Editing an antibody Fv against 3-hydroxyacyl-ACP dehydratase

The target was 3-hydroxyacyl-ACP dehydratase from Elusimicrobiaceae, possibly a single domain of it. All structures were computer models, and all binding effects were predicted from them rather than measured.

Target sequence: MSLETALKNCFTGRRENRFLYLIPPGFPAFEGHFPGNPLLPAVCQTGLCADALSRQEGKPLEISAVARAKFMRPVLPGAQVQITLTPRPDGKTLCELADPISGQKFSQIIVQVKERV

Starting Fv: VH: DVQLQESGPSLVKPSQTLSLTCSVTGDSITSGYWSWIRKFPGNRLEYMGYVYKNGKTYYNPSLKSRISITRDTSKNQYYLDLNSVTTEDTATYYCANESKGYWGQGTLVTVSA VL: DIVLTQSPATLSVTPGNSVSLSCRASQSISDFLHWYQQKSHESPRLLIKYASERLSGIPSRFRGRGRGTRFRLSINSVETEDFGMYFCQQSDTRLLTFGGGTKLEIK

Structure prediction before any mutation:
Amino acid sequence: MSLETALKNCFTGRRENRFLYLIPPGFPAFEGHFPGNPLLPAVCQTGLCADALSRQEGKPLEISAVARAKFMRPVLPGAQVQITLTPRPDGKTLCELADPISGQKFSQIIVQVKERV
Amino acid sequence: DVQLQESGPSLVKPSQTLSLTCSVTGDSITSGYWSWIRKFPGNRLEYMGYVYKNGKTYYNPSLKSRISITRDTSKNQYYLDLNSVTTEDTATYYCANESKGYWGQGTLVTVSA
Amino acid sequence: DIVLTQSPATLSVTPGNSVSLSCRASQSISDFLHWYQQKSHESPRLLIKYASERLSGIPSRFRGRGRGTRFRLSINSVETEDFGMYFCQQSDTRLLTFGGGTKLEIK
């Protein structure tokens, strides 16, 4: 199973511009990242952004660039992640990853996307 | 309230170019994807292609050199040109933003000598 | 190209009974499968997005499920306005493809 497919399988629901994910404790990317301190890698967080944008736009998309990324809290095994998508005037998208219950922010990622061939 | 309306000829002769217009009201064609889809006799649907908000296009490989999708953002219209038609191109043609659920009413185009 | 195979081709039902329509994909498309209804002389009407997300205004008797290669549309207690064609459509590739349709008709 590809990492992309594994991330798509974490999707649990959508409300308007908010996309919900559940990161299972056994998610493959925790292996080796890091022993005794498992954290969801940044590439998985941008991958979730690509999936959320694909669902919003109705076309398969992939990240072509990360213009800015700020990581405030780690995404731990078993976490629920809400991704809020906000369009920017420059055509990029602000992706805000947060705990949907507490509202605590995990990351803010500004991405540019292209169609996945 | 978004409306899409196809217009153009209902009869085209073989080897000619089929040209259709989609007029859009209630939304801007500079937002999202705007598609052409056709339904053949026998209820088979075929995706033809789109123009994206930035003017980029994508075409079904089966239609490759015969299809052109263009637009006029000042009129909020987009267009289908299908060259070198044959009787196999007889279908009901729809303009659509299918991911939002917007469809025109469809226009039957018959290709006949 | 991703091929979507719908079955049965025709489904005859008495109003009030429930039905299930099948759509099978030639490869995994995750949950990127959508359902349309098309009545005679009408445009396609989007019922369900992403396998299970019912659009606003669609009656709760319509329910979709599935993931990967196997998808179903259920209609609980079919009403007379439900008769017509039903199509599935995938959006996991740039080339969107449609199933061949299931005709739902009165028994």

Numbering is sequential along each chain, and antibody residues are marked VH or VL. The starting design sat across target helices and neighbouring loops. VH Y33, Y50 and E98 gathered around target K59, while VL D31, F32 and Y50 met target R55. VL D92 formed salt bridges with target K8 and R116, and VL R94 with target E115. Each edit was made on the best design so far, called the template.

1. Against the template, VH Y33→D was computed to be strongly negative for binding. This CDR-H1 tyrosine had packed against target K59, and with aspartate the complex could not be modelled confidently. An acid can pair with lysine, but this short one probably could not replace the ring's broad surface.

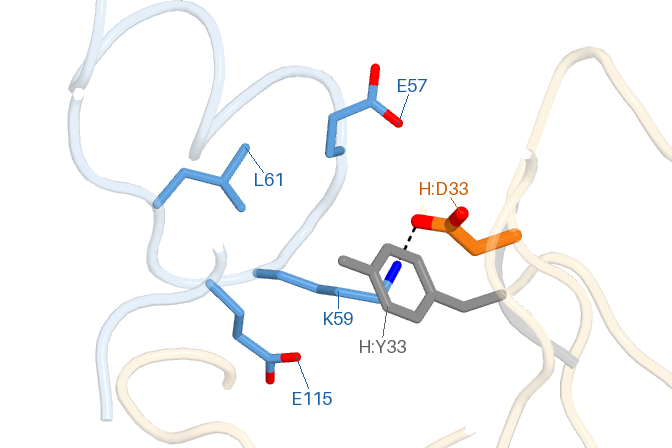
VH Y33→D, with the old side chain gray, the new one orange, and target E57, K59, L61 and E115 blue. Here and below, any dashes link polar atoms that lie close in one sampled model; a bond that most other predictions lack is treated as absent in the text.

2. Much weaker binding was computed for VL D31→N. The CDR-L1 aspartate had formed a salt bridge with target R55, and the edited Fv found no reliable placement. Asparagine is similar in size but neutral, suggesting that the charge mattered.

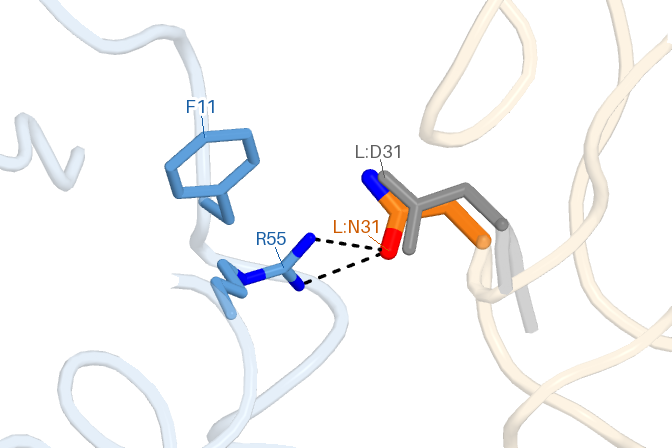
VL D31→N beside target F11 and R55.

3. With VH Y50→K applied, binding was expected to weaken sharply. The CDR-H2 tyrosine had rested against target K59 and E115 and hydrogen-bonded to the latter. The new pose was uncertain, but a flexible lysine plausibly lost the ring's packing while bringing positive charge near target K59.

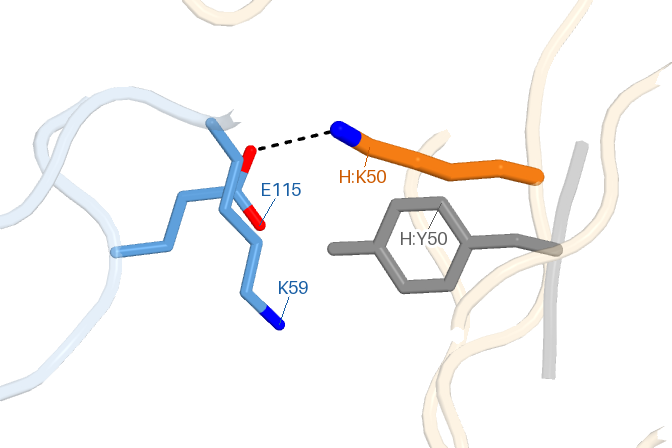
VH Y50→K beside target K59 and E115.

4. The predicted effect of VL S91→R was to weaken binding greatly. This CDR-L3 serine had only grazed target G58 and P60. No dependable arrangement emerged with arginine, which may have been too bulky so close to the target loop.

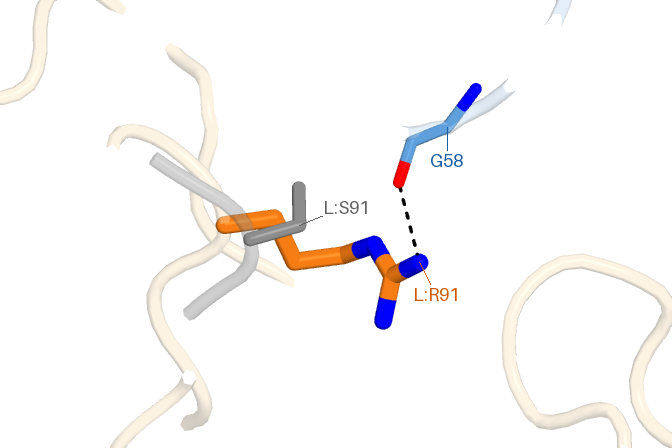
VL S91→R near target G58.

5. VH Y33→E was computed to be far worse for binding than the template. The tyrosine's contact with target K59 gave way to an uncertain pose. Glutamate reaches farther than aspartate yet also fared badly, suggesting that negative charge was no substitute for the ring.

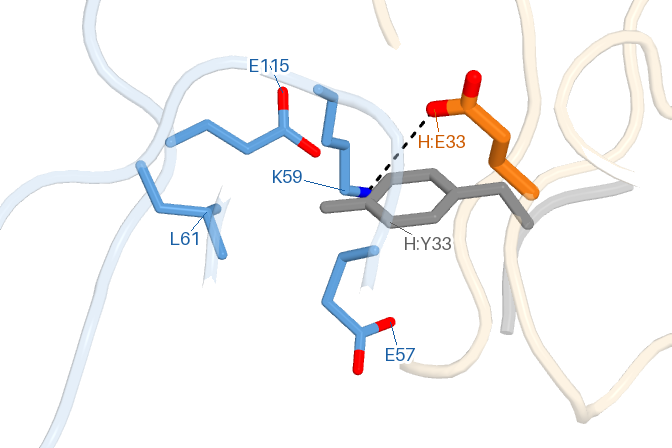
VH Y33→E with target E57, K59, L61 and E115.

6. For VH Y33→I, the prediction was much weaker binding. Isoleucine offered a nonpolar surface where tyrosine had met target K59, but the Fv could not be placed with confidence. Hydrophobicity alone seemed insufficient in a shorter, branched side chain.

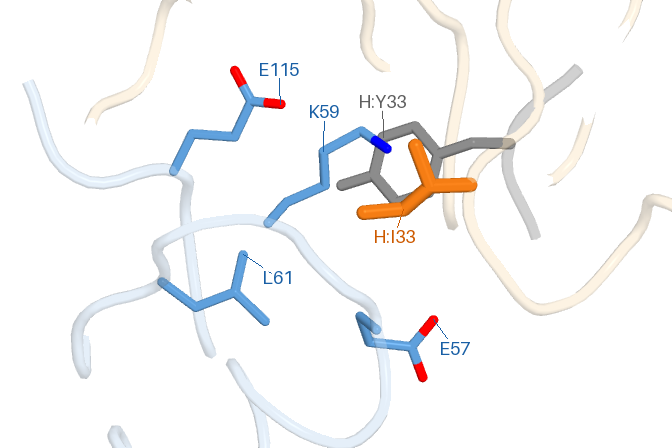
VH Y33→I with target E57, K59, L61 and E115.

7. When VL Y50→F was applied, binding was expected to stay about the same. Phenylalanine at this CDR-L2 position preserved the packing against target R55 but lost the hydrogen bond to its backbone. The hydroxyl therefore appeared dispensable, although with no gain the template kept tyrosine.

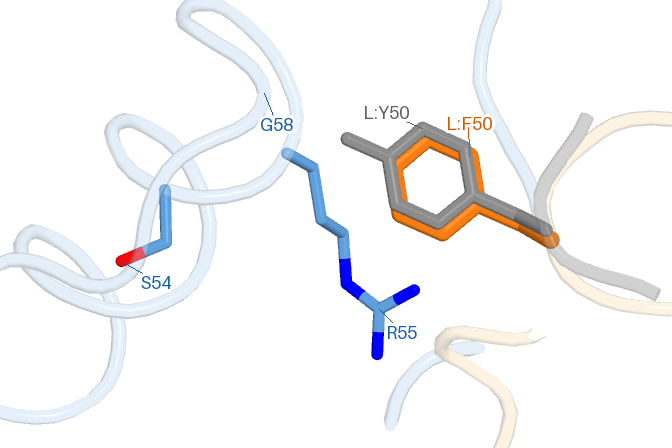
VL Y50→F beside target S54, R55 and G58.

8. What VH S99→H did to predicted binding was strengthen it. The CDR-H3 serine had scarcely reached target E57 and G58, whereas histidine packed against both and hydrogen-bonded to the backbone of target Q56. VH Y52 also gained a hydrogen bond to target E57. The larger polar ring probably filled unused space, and this design became the template.

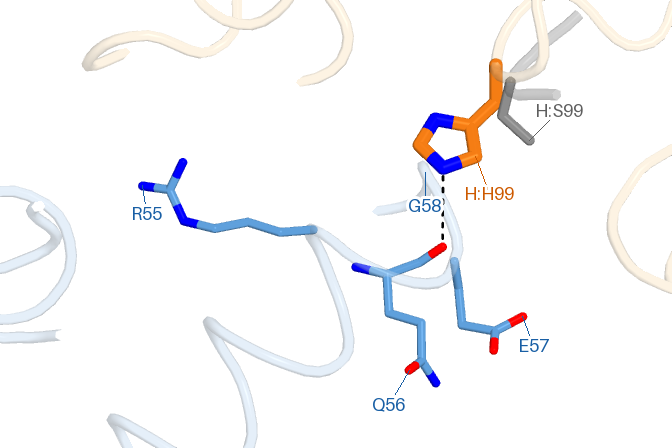
VH S99→H with target R55, Q56, E57 and G58.

9. Compared with the new template, VH E98→D was computed to be negative for binding. This CDR-H3 glutamate had paired with target K59 in the starting design, but held no stable target contact in the template, and neither did aspartate. The contacts did not explain the loss.

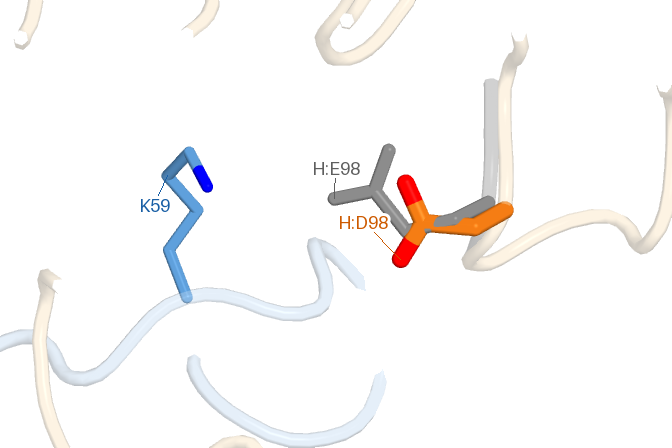
VH E98→D near target K59.

10. Far weaker binding was computed for VH H99→V. Histidine had engaged the target stretch from Q56 to G58, and valine left the pose unresolved. Its side chain cannot hydrogen-bond and, like serine, may have been too short to pack well there.

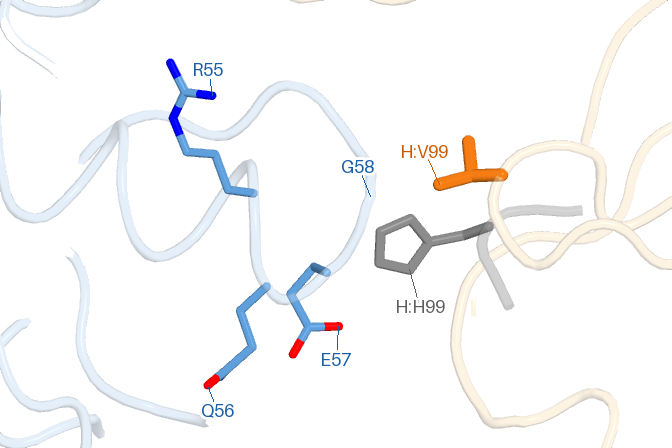
VH H99→V with target R55, Q56, E57 and G58.

11. With VH K53→H, the hold on the target was expected to weaken greatly. In the template, this CDR-H2 lysine formed a salt bridge with target E57. Histidine gave no trustworthy model and, being shorter and mostly neutral, probably could not sustain that pairing.

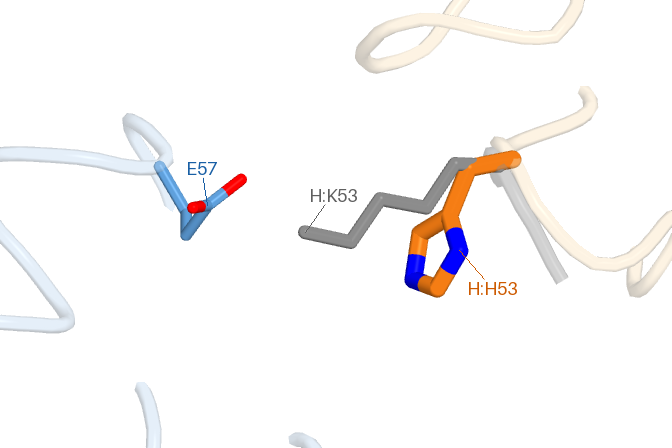
VH K53→H beside target E57.

12. The modelled effect of VH K53→Y was to weaken binding severely. Tyrosine removed the charge facing target E57, and no clear binding geometry emerged. Both rings tried here could donate hydrogen bonds, so lysine's charge and flexible reach were the likely missing features.

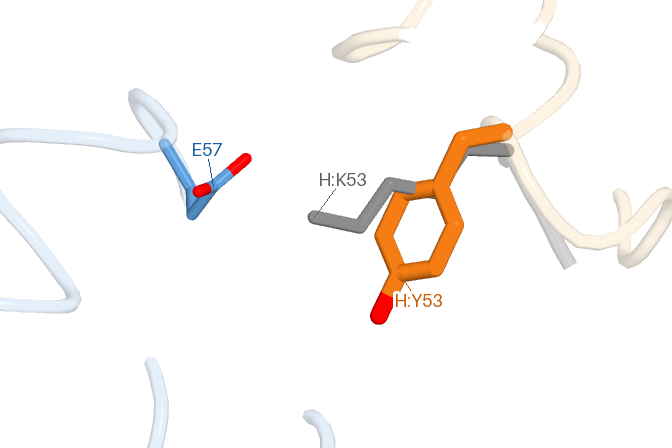
VH K53→Y beside target E57.

13. Relative to the template, VH Y33→H was computed to be unfavourable for binding. Where tyrosine had packed against target K59, histidine merely brushed target E57, G58 and K59. The loss was milder than with the acids or isoleucine, although those were tried on an earlier template, hinting that a smaller ring was a partial substitute.

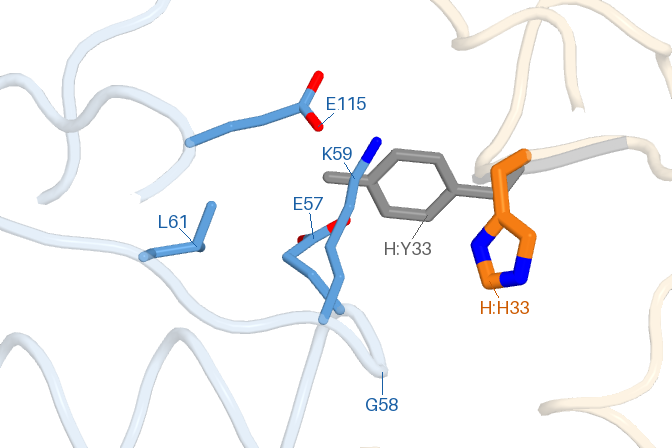
VH Y33→H with target E57, G58, K59, L61 and E115.

14. For VL Y50→D, much looser binding was predicted. Tyrosine had lain against target R55 and bonded to its backbone, while aspartate yielded no convincing placement. Since phenylalanine had been tolerated, aromatic packing seemed more useful here than a charge opposite to the arginine's.

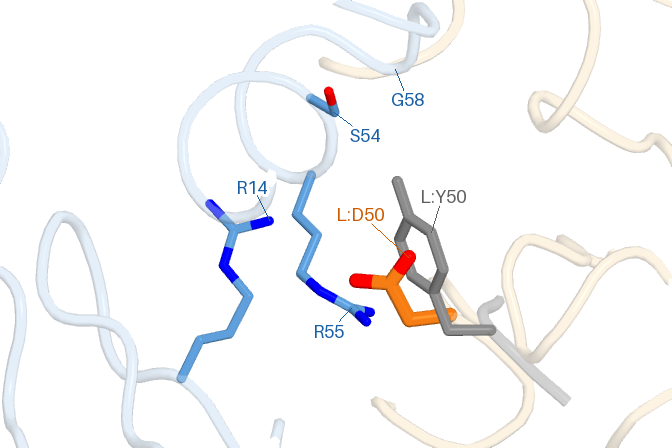
VL Y50→D with target R14, S54, R55 and G58.

15. Once VH Y50→P was applied, binding was expected to fall steeply. The ring and hydroxyl that had engaged target K59 and E115 were gone, and the complex could not be modelled reliably. Proline may also have distorted the local backbone.

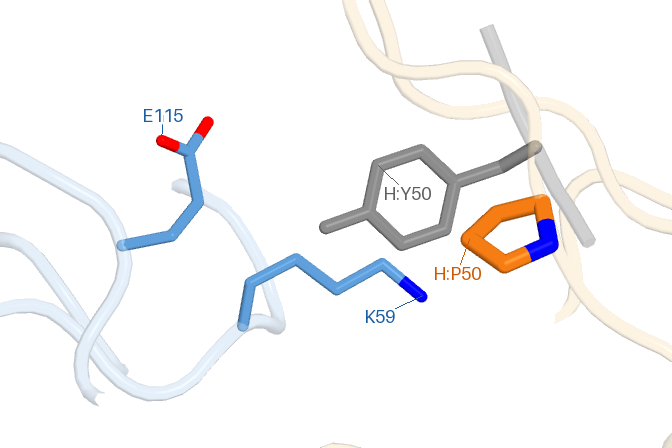
VH Y50→P beside target K59 and E115.

16. The predicted effect of VL L96→S was to strengthen binding. Neither leucine nor serine at this CDR-L3 position touched the target consistently, so direct contacts did not explain the gain. A smaller, polar residue may have let its neighbours settle better. This design became the template, retaining VH H99.

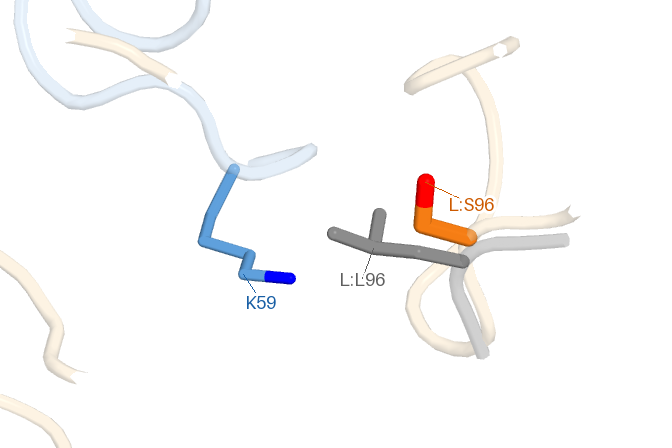
VL L96→S near target K59.

17. Against that template, VL F32→P was computed to be negative for binding. The CDR-L1 phenylalanine had packed against target K8 and R55, whereas proline made no lasting contact. The hydrogen bond from VL Y50 also moved from the backbone of target R55 to that of target S54, suggesting a local shift once the ring was gone.

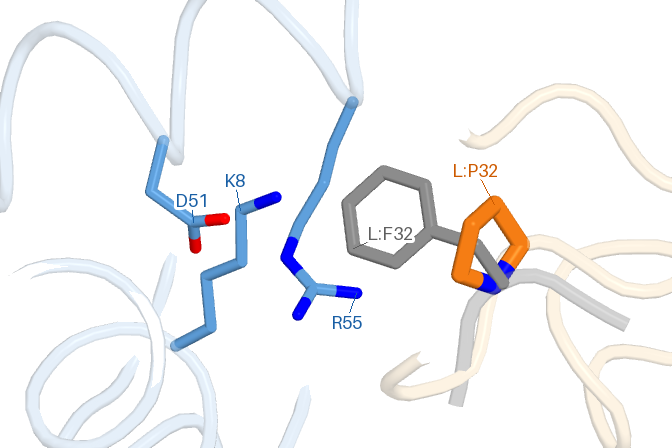
VL F32→P with target K8, D51 and R55.

18. Much weaker binding was computed for VL R94→L. Leucine at this CDR-L3 position kept the packing against target E115 and V117 and added target P60, but lost the salt bridge to target E115. VH Y50 also stopped packing against that glutamate. The added nonpolar contact apparently could not offset these losses.

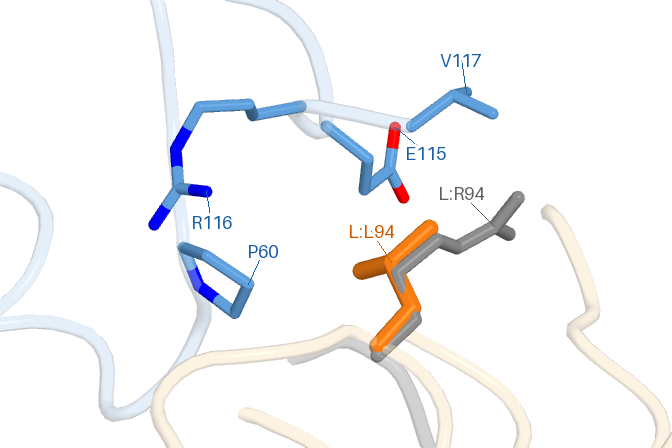
VL R94→L with target P60, E115, R116 and V117.

The best design overall carried VH S99→H/VL L96→S. It was predicted to bind far better than the starting Fv, with moderate confidence in its modelled interface.

Final Fv: VH: DVQLQESGPSLVKPSQTLSLTCSVTGDSITSGYWSWIRKFPGNRLEYMGYVYKNGKTYYNPSLKSRISITRDTSKNQYYLDLNSVTTEDTATYYCANEHKGYWGQGTLVTVSA VL: DIVLTQSPATLSVTPGNSVSLSCRASQSISDFLHWYQQKSHESPRLLIKYASERLSGIPSRFRGRGRGTRFRLSINSVETEDFGMYFCQQSDTRLSTFGGGTKLEIK

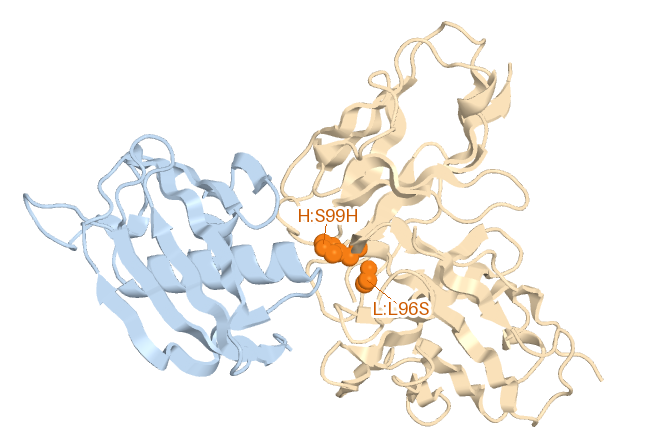
The whole final complex, with the target pale blue, the Fv pale orange, and the side chains of VH H99 and VL S96 as orange spheres.

For this target, the predictions favoured aromatic rings laid against its long basic side chains: VH Y33 and Y50 on target K59, VL F32 on target K8 and R55, and either tyrosine or phenylalanine at VL position 50 on target R55. They also favoured specific charge pairs, with VL D31 facing target R55, VH K53 facing target E57, and VL R94 facing target E115. VL D92 kept its salt bridges to target K8 and R116, though no edit tested their importance.

The predicted gains came from histidine at VH position 99, which in the final model hydrogen-bonded to the backbone of target R55 and Q56, and from a small polar serine at VL position 96, for reasons that remained unclear. The predictions argued against trading the interface rings for charged residues, branched residues or proline, neutralising the tested salt bridges, shortening VH E98, or putting arginine at VL position 91.